# Meeting a greasy helix edged with acids: a nanobody on an antitoxin-family protein

The target is an MbcA/ParS/Xre antitoxin family protein from unclassified Halomonas, and the binder is a nanobody. The site poses a mixed chemical problem. Its middle is a hydrophobic helical surface, one edge carries acidic side chains, and a polar loop runs along another edge. A binder has to cover the greasy part without leaving the charges and the loop's backbone unanswered. No laboratory measurements were used here: the structures and the binding outcomes alike are computational predictions.

Target: MLSSTAPITEVDEKPAAVVLGDAVASAASDLGLSQEEVKAIIGRHRTSTSRTGIAPGSKAGELSLLLVRTHRALGSIVGWDVELMRHWIDTPNTGLGGDRPRHLLRAVEGMTRVVHYLEDTQARP

Starting nanobody: QVQLQESGGGLVQAGGSLRLSCAASGTIFSILAMGWYRQAPGKEREFVATIRSDGRTNYADSVKGRFTISRDNAKNTVYLQMNSLKPEDTAVYYCAVIELGGGLTVYWGQGTQVTVSS

Predicted starting complex, target first:
Amino acid sequence: MLSSTAPITEVDEKPAAVVLGDAVASAASDLGLSQEEVKAIIGRHRTSTSRTGIAPGSKAGELSLLLVRTHRALGSIVGWDVELMRHWIDTPNTGLGGDRPRHLLRAVEGMTRVVHYLEDTQARP
Amino acid sequence: QVQLQESGGGLVQAGGSLRLSCAASGTIFSILAMGWYRQAPGKEREFVATIRSDGRTNYADSVKGRFTISRDNAKNTVYLQMNSLKPEDTAVYYCAVIELGGGLTVYWGQGTQVTVSS
């Protein structure tokens, strides 16, 4: 094989903002969240017209990290089965007061409840 | 209350095979999936394989082609056939039952040690 398997100087300098934006897009796709829902979750005054990503230190960045944590925790629980993730996000949950997790994600308090629920579910009893 | 009873772990030479079993019993509303996870020393617990109640399976890339998950619906029992074992498969293997009876609930087994010697 003539092509080198050694790293060819990684294109490794993606800004952190772009990395976070990509992670949010991946999470939204797997969770079945629309662009409108994602905008509501991470910030109303940051529009999709910017392709520079999401600044991690911003309020949108902090909310984005919570969404990415939600995606990671849920994925780990359900074996990264996208249909199971989407089913759960849209199913009323008695452990979350009977609300759909999709609805709770619209506010930071609800997102925090969802993240804690999922991370507690990962913990061994 | 759900109880999980795991069996089949042990010591095996590289290239060998093991078959893990896990039976779920107790009050279970609706099983969405059953699966296997593993945790090596110093690492986070990682997904290995799941099988849904409708038979659809999903595998971690590191085990595809070597491991096969199956279930006996009548017994609420899941199996993991592990072939072509490598030292890097050494871990405690945990059975999990994923139930959607009013929310997402995961029941974990106690774990069974799998050790693959080179």
């Amino acid at each position: 094989m003539l092509s080198s398997t050694a790293p060819i100087t990684e294109v490794d300098e993606k800004p952190a903002a772009v990395v976070l934006g990509d992670a949010v897009a991946s999470a939204a796709s797997d969770l079945g969240l629309s662009q409108e829902e994602v905008k509501a979750i991470i910030g109303r005054h940051r529009t999709s017209t910017s392709r520079t990503g999401i600044a991690p230190g911003s309020k949108a960045g902090e909310l984005s990290l919570l969404l990415v944590r939600t995606h990671r925790a849920l994925g780990s629980i359900v074996g990264w089965d996208v249909e199971l993730m989407r089913h759960w996000i849209d199913t009323p949950n008695t452990g979350l007061g009977g609300d759909r997790p999709r609805h709770l994600l619209r506010a930071v308090e609800g997102m925090t409840r969802v993240v804690h629920y999922l991370e507690d579910t990962q913990a061994r009893p | 209350q759900v109880q999980l009873q795991e069996s089949g772990g042990g010591l095996v030479q590289a290239g060998g095979s093991l078959r893990l079993s896990c039976a779920a019993s107790g009050t279970i509303f609706s099983i969405l999936a059953m699966g296997w996870y593993r945790q090596a020393p110093g690492k986070e617990r990682e997904f290995v394989a799941t099988i849904r109640s409708d038979g659809r399976t999903n595998y971690a890339d590191s085990v595809k082609g070597r491991f096969t998950i199956s279930r006996d619906n009548a017994k609420n029992t899941v199996y993991l056939q592990m072939n072509s074992l490598k030292p890097e498969d050494t871990a405690v293997y945990y059975c999990a039952v994923i139930e959607l009876g009013g929310g997402l609930t995961v029941y974990w087994g106690q774990g069974t040690q799998v050790t693959v010697s080179s």

Residues are numbered sequentially along each chain shown, not by an antibody scheme.

In the starting model, the binder's L32, I98, L100 and L104 covered the target's L84, V78, H87 and W88 respectively. R52 and R56 faced the acids D81 and E83, while G102 met T94 in the loop. Each round below tested substitutions on the best design so far, called the reference.

## The CDR2 arginine and the acidic edge

The first round combined R52L and T105K. R52, in CDR2, lay against the target's D81 and L84 and formed salt bridges with D81 and E83. T105, in CDR3, had no lasting contact with the target. The pair came out behind in the prediction, so the starting design stayed the reference. The variant's placement was too uncertain to read new contacts. Leucine has no charge to offer the two acids, which may explain the result.

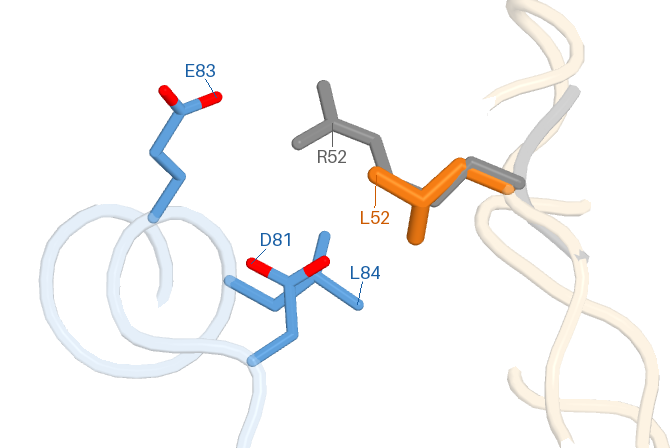
R52L laid onto the earlier design's pose near the target's D81, E83 and L84, with the old side chain in gray, the new one in orange and the target's residues in blue. Only one of the repeated predictions is pictured each time, with dashes for its possible hydrogen bonds; a bond that most other predictions lack is treated as absent in the text.

The next round brought L32V, R52Y and L104I. L32, in CDR1, touched the target's L84; R52 held the acids as before; L104, in CDR3, covered W88 while its backbone hydrogen-bonded to Y117. Predicted binding was reduced, and the reference stood. Again the modelled placement was unreliable. Tyrosine, like leucine, lacks the positive charge of R52, a possible cause among three changes.

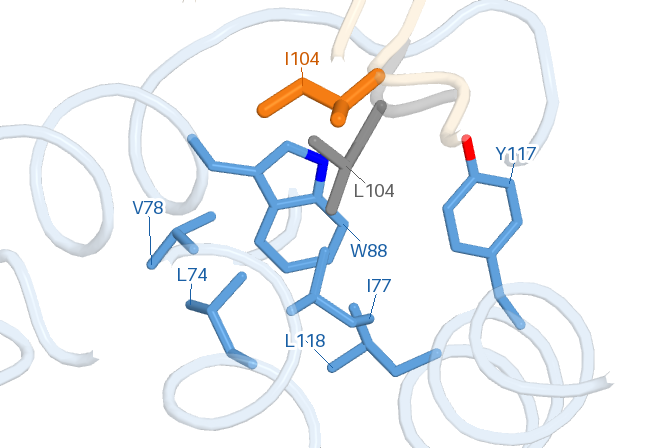
L104I laid onto the earlier design's pose, with the target's I77, V78, W88 and Y117 among the residues drawn.

The third round paired I28T with R52K. I28, in CDR1, made no lasting contact, and R52 was again the residue at the acids. The pair was predicted to be harmless, with binding about the same, and the reference was kept. K52 reproduced every contact of R52, and T28 touched nothing steadily. Lysine carries the same positive charge, which probably explains the tie.

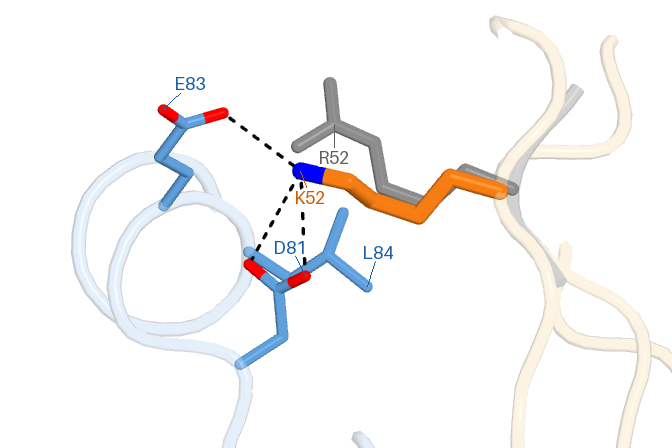
R52K beside the target's D81, E83 and L84.

## The G79 backbone and the CDR3 leucine

N58K and L104I came next. The side chain of N58, in CDR2, hydrogen-bonded to the backbone of the target's G79, and L104 sat on W88. The pair was predicted to be harmful, leaving the reference unchanged. No trustworthy placement emerged, so the contacts could not show which substitution mattered.

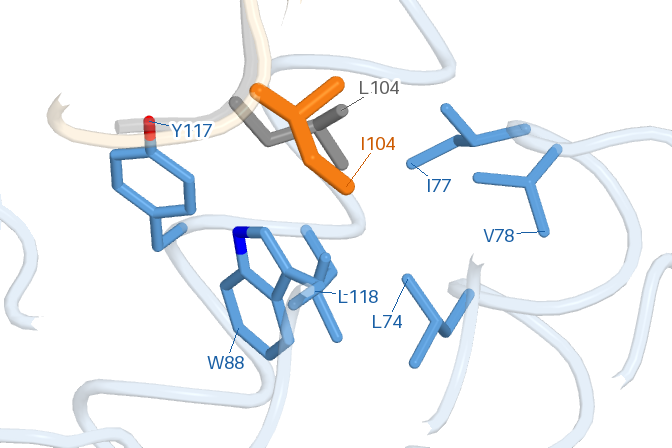
L104I near the target's I77, V78, W88 and Y117, among the residues drawn.

Another round changed R56E, N58H and V106Y. R56, in CDR2, formed a salt bridge with the target's E83, N58 bonded to G79, and V106, in CDR3, touched T121. This trio also fell behind in the prediction, and the starting design remained the reference. Its placement was uncertain too. A glutamate at 56 would set like charge against E83, a plausible source of trouble.

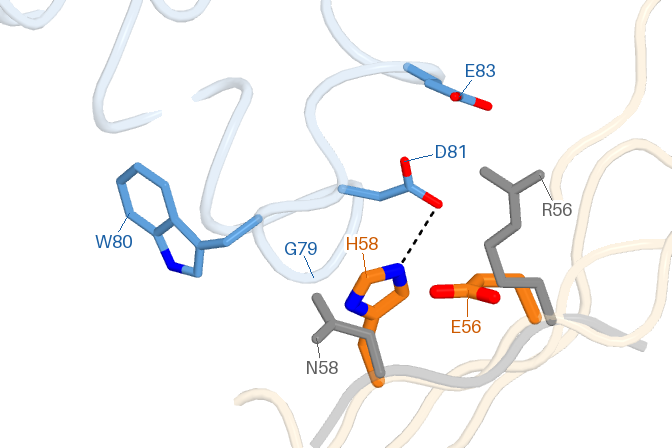
R56E and N58H near the target's G79, W80, D81 and E83.

## CDR1 against the helix

The following round made A33L, T50G and R52K together. A33, in CDR1, only grazed the target's L84; T50, in CDR2, skimmed V78 and G79; R52 held D81 and E83. Predicted binding was greatly improved, and this triple variant became the new reference. L33 now rested on V78, K52 kept all of R52's contacts, and G50 had no lasting one. The side chain of Y37 gave up its hydrogen bond to the backbone of S76. A larger greasy side chain at 33 may have helped, but the three changes were not separated.

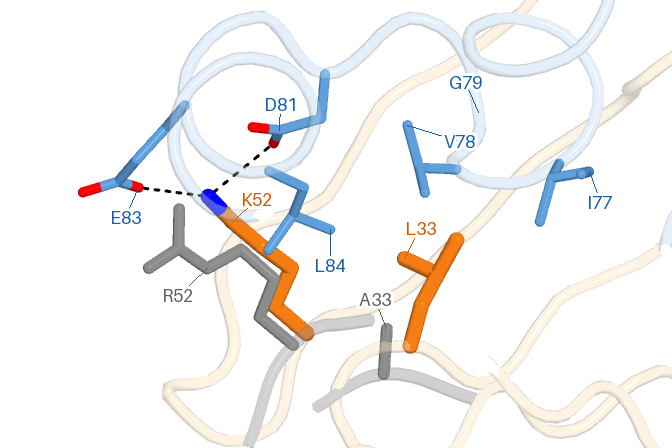
A33L and R52K near the target's V78, D81, E83 and L84, among the residues drawn.

On this new reference, L33Y was tried with R56N. L33 covered the target's V78, and R56 still paired with E83. The two were predicted to be strongly harmful, and the reference stayed. The variant had no dependable placement. Asparagine is neutral and could not replace the arginine's charge beside E83, which may be part of the cause.

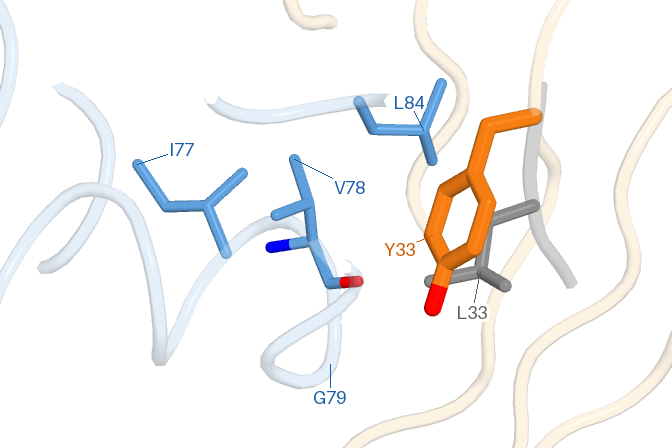
L33Y near the target's I77, V78, G79 and L84.

## CDR3 along the T94 loop

F29S and G103E were made next. F29, in CDR1, had no steady contact, while G103, in CDR3, brushed the target's W88, N93 and Y117. The pair came out far ahead in the prediction and was carried forward as the reference. Yet S29 touched nothing lasting, and E103 made only glancing contact with N93, T94, G95 and Y117. Elsewhere, L33 also reached L84, I98 met I77 and L100 met T91. The new residues' own contacts do not explain so large a gain.

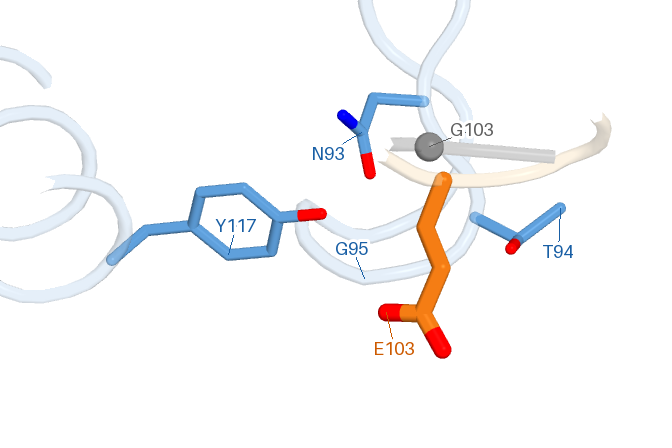
G103E near the target's N93, T94, G95 and Y117.

The round after that combined N58D and L100K. N58 bonded to the backbone of the target's G79, and L100, in CDR3, lay against W88 and T91. Predicted binding was greatly reduced, so the reference held. The placement was unreliable. Lysine would put a charge where leucine had covered the ring of W88, a likely though unproven cost.

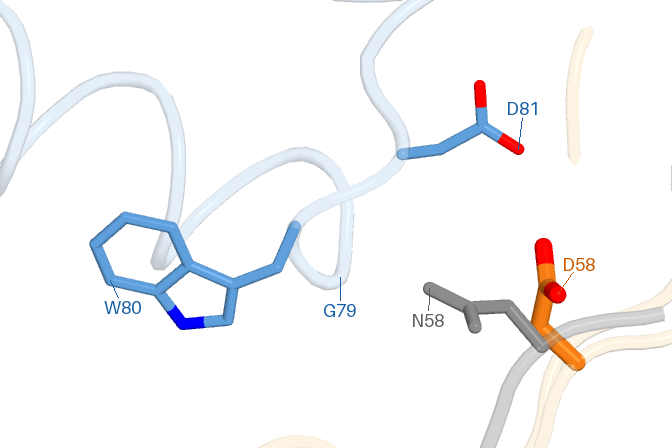
N58D near the target's G79, W80 and D81.

L32F and L104F followed. L32 touched the target's L84; L104 now covered I77, W88, Y117 and T121, with its backbone bonded to Y117. Predicted binding was essentially unchanged, and the reference was retained. F104 kept all four side-chain contacts but not the backbone bond, and F32 had no steady contact. L100 moved from W88 and T91 to L84, and G102 lost its backbone-to-backbone bond with T94. Phenylalanine is also large and greasy, which may be why position 104 tolerated it.

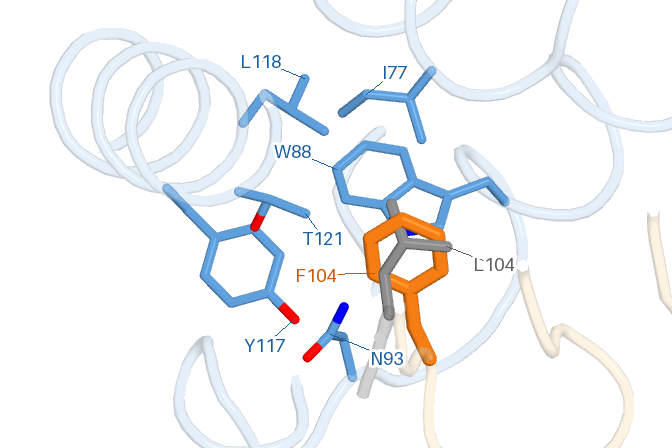
L104F near the target's I77, W88, Y117 and T121, among the residues drawn.

N58V and G102Q were then combined. N58 held the backbone of the target's G79, and G102 hydrogen-bonded to T94 through its own backbone. This pair, too, was predicted to be harmless, about level with the reference, which stayed in place. V58 gave up the bond to G79 and touched D81 instead. Q102 kept the backbone bonds and added side-chain contact with T94, which may have offset the loss.

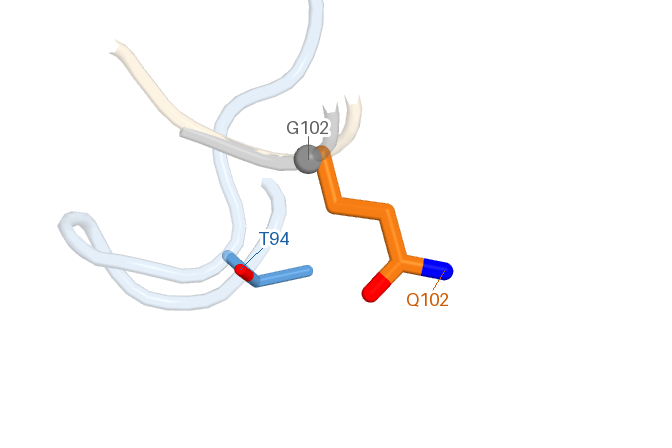
G102Q beside the target's T94.

The next combination was K52N, G102H and E103L. K52 made salt bridges to the target's D81 and E83, G102 bonded to T94, and E103 grazed the loop. The trio came out behind in the prediction, and the reference was kept. N52 formed a hydrogen bond to D81 but no salt bridge. H102 preserved the backbone bonds, and L103 grazed the same residues as E103. R56 gained a salt bridge with D81, while N58 lost its bond to G79. The lysine's missing charge is a reasonable suspect.

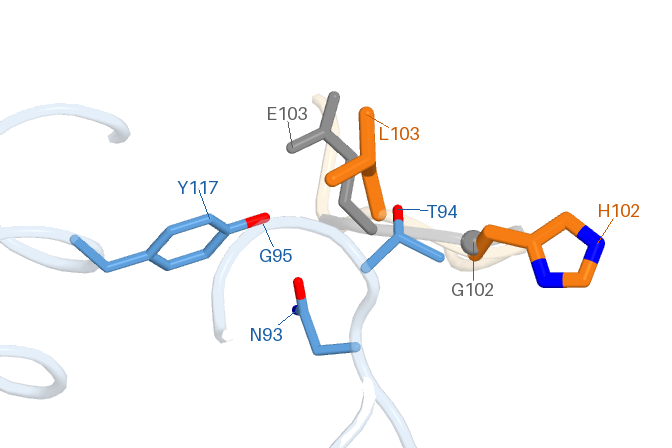
G102H and E103L near the target's N93, T94, G95 and Y117.

## The hydrophobic centre

L33I and I98L swapped one greasy side chain for another. L33 covered the target's V78 and L84, and I98, in CDR3, covered I77. The pair was predicted to be strongly harmful, and the reference stood. I33 kept both contacts, but L98 moved to V78. K52 lost L84, L100 lost W88 and L104 lost T121. As polarity hardly changed, side-chain shape is the likelier issue.

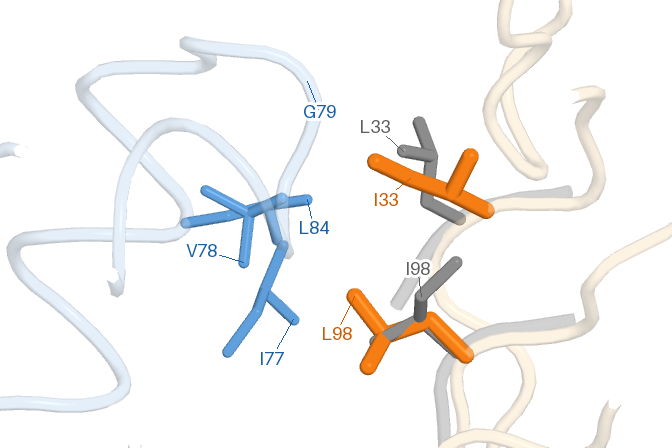
L33I and I98L near the target's I77, V78, G79 and L84.

I98N and L104R then placed polar groups in the same region. I98 touched the target's I77, and L104 covered I77, W88, Y117 and T121. Predicted binding dropped sharply, leaving the reference as it was. The side chain of N98 bonded to the backbone of I77 and touched V78. R104 lost all of leucine's contacts and lay against R124, where like charges probably repelled.

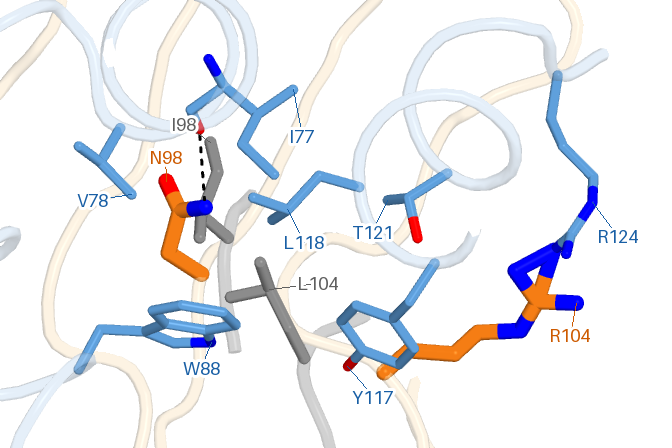
I98N and L104R near the target's I77, V78, W88 and R124, among the residues drawn.

I98M and L100Y were next. I98 touched the target's I77, and L100 covered W88 and T91. The pair was predicted to be harmful, and the reference did not change. M98 kept I77; Y100 kept W88 and T91, and its side chain added a hydrogen bond to the backbone of P92. The contacts offer no explanation for the decline.

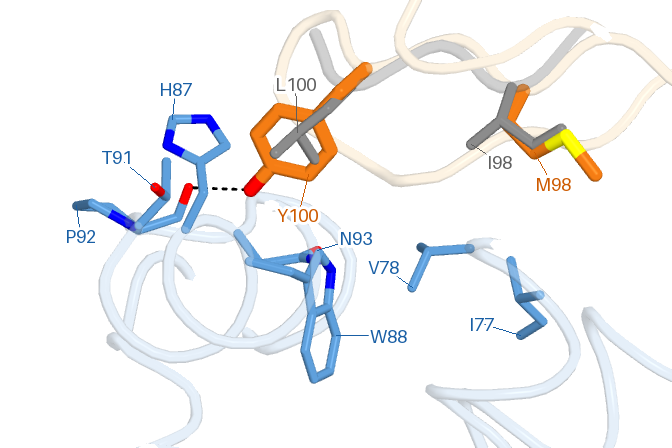
I98M and L100Y near the target's I77, W88, T91 and P92, among the residues drawn.

L33N was paired with N58H. L33 covered the target's V78 and L84, and N58 bonded to G79. This variant finished far behind in the prediction, so the reference remained. H58 kept the bond to the backbone of G79. N33 bonded to D81 and touched L84, but lost V78; I98 shifted from I77 to V78. A polar asparagine probably suits this greasy patch poorly.

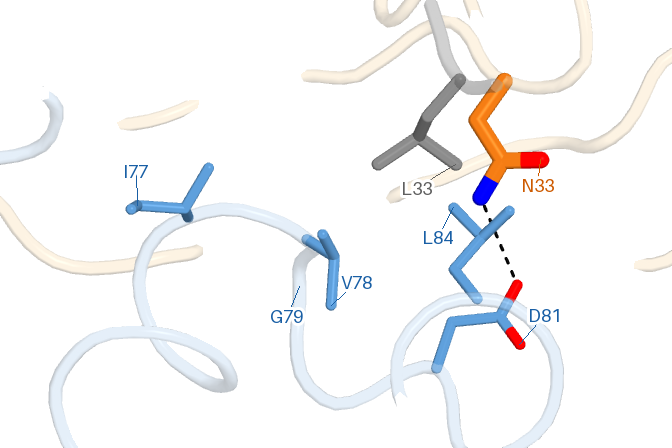
L33N near the target's I77, V78, D81 and L84, among the residues drawn.

G102I, E103Q and L104I were made together. G102 held T94 through its backbone, E103 grazed the loop, and L104 covered the hydrophobic centre. The trio was predicted to be strongly harmful, and the reference was kept. I102 touched T94 but lost the backbone bonds, Q103 gained hydrogen bonds to T94 and the backbone of G95, and I104 lost Y117. Isoleucine is much bulkier near the backbone than glycine, which may have disturbed the loop.

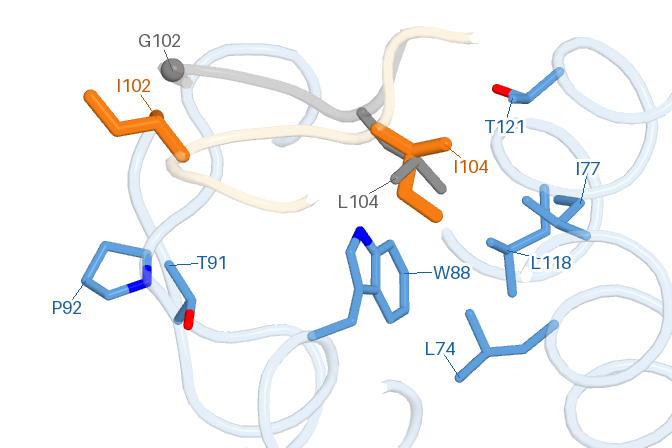
G102I and L104I near the target's I77, W88, T91 and T121, among the residues drawn.

L32Y and L104Q formed another pair. L32 touched the target's L84, while L104 covered I77, W88, Y117 and T121. Predicted binding was greatly reduced, and the reference stood. Y32 had no steady contact. Q104 kept W88 and the backbone bond to Y117 but lost the rest of leucine's coverage, and L100 lost W88 and T91. Glutamine's polarity is a likely handicap here.

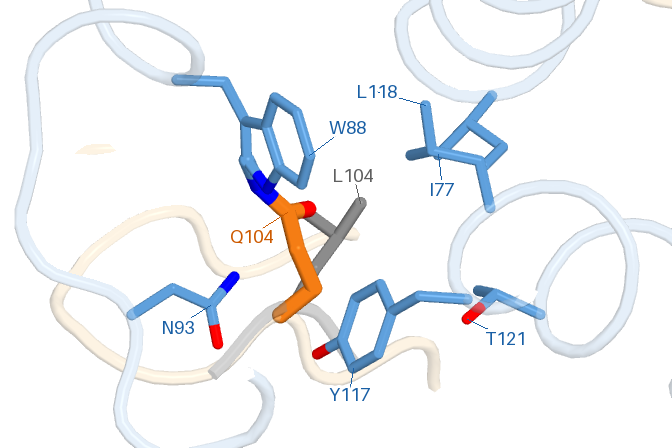
L104Q near the target's I77, W88, Y117 and T121, among the residues drawn.

## The best design and what this target wants

The best design overall was the reference set by F29S and G103E, which also carried A33L, T50G and R52K. It was predicted to bind far better than the start.

Best design: QVQLQESGGGLVQAGGSLRLSCAASGTISSILLMGWYRQAPGKEREFVAGIKSDGRTNYADSVKGRFTISRDNAKNTVYLQMNSLKPEDTAVYYCAVIELGGELTVYWGQGTQVTVSS

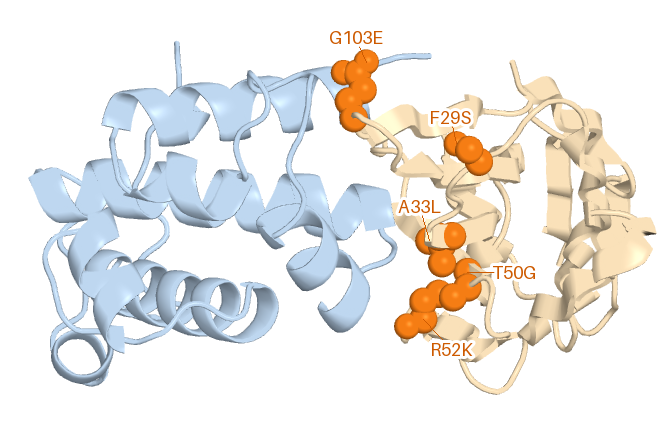
The whole complex, with the target in pale blue, the binder in pale orange and the side chains that differ from the start as orange spheres.

For the hydrophobic centre, the predictions favor greasy side chains at binder positions 33, 98, 100 and 104. Leucine at 33 arrived with a large gain, and tyrosine, isoleucine and asparagine there all belonged to variants that fell far behind. Greasiness alone was therefore not enough; shape seemed to matter. At 104, leucine or phenylalanine was favored over isoleucine, arginine or glutamine. I98 and L100 were best left alone among the options tried.

At the acidic edge, the predictions favor a positive charge at 52, where lysine matched arginine, and arginine at 56, facing the target's E83. Neutral residues at either position, and an acid at 56, appeared only in variants that fell behind.

Along the loop, G102 bonded to T94 through its backbone; glutamine was tolerated there, while histidine and isoleucine came in weaker combinations. E103 accompanied a large gain that its contacts do not explain. N58 bonded to G79, but valine's harmless result leaves the need for that bond in doubt. Position 32 is also unresolved, since phenylalanine lost contact with L84 without a predicted penalty.

The predictions advise against placing acids near D81 and E83, positive charge near R124, or polar groups in the greasy centre. Every round changed more than one residue, so these lessons are best held as patterns, not as proven effects of single substitutions.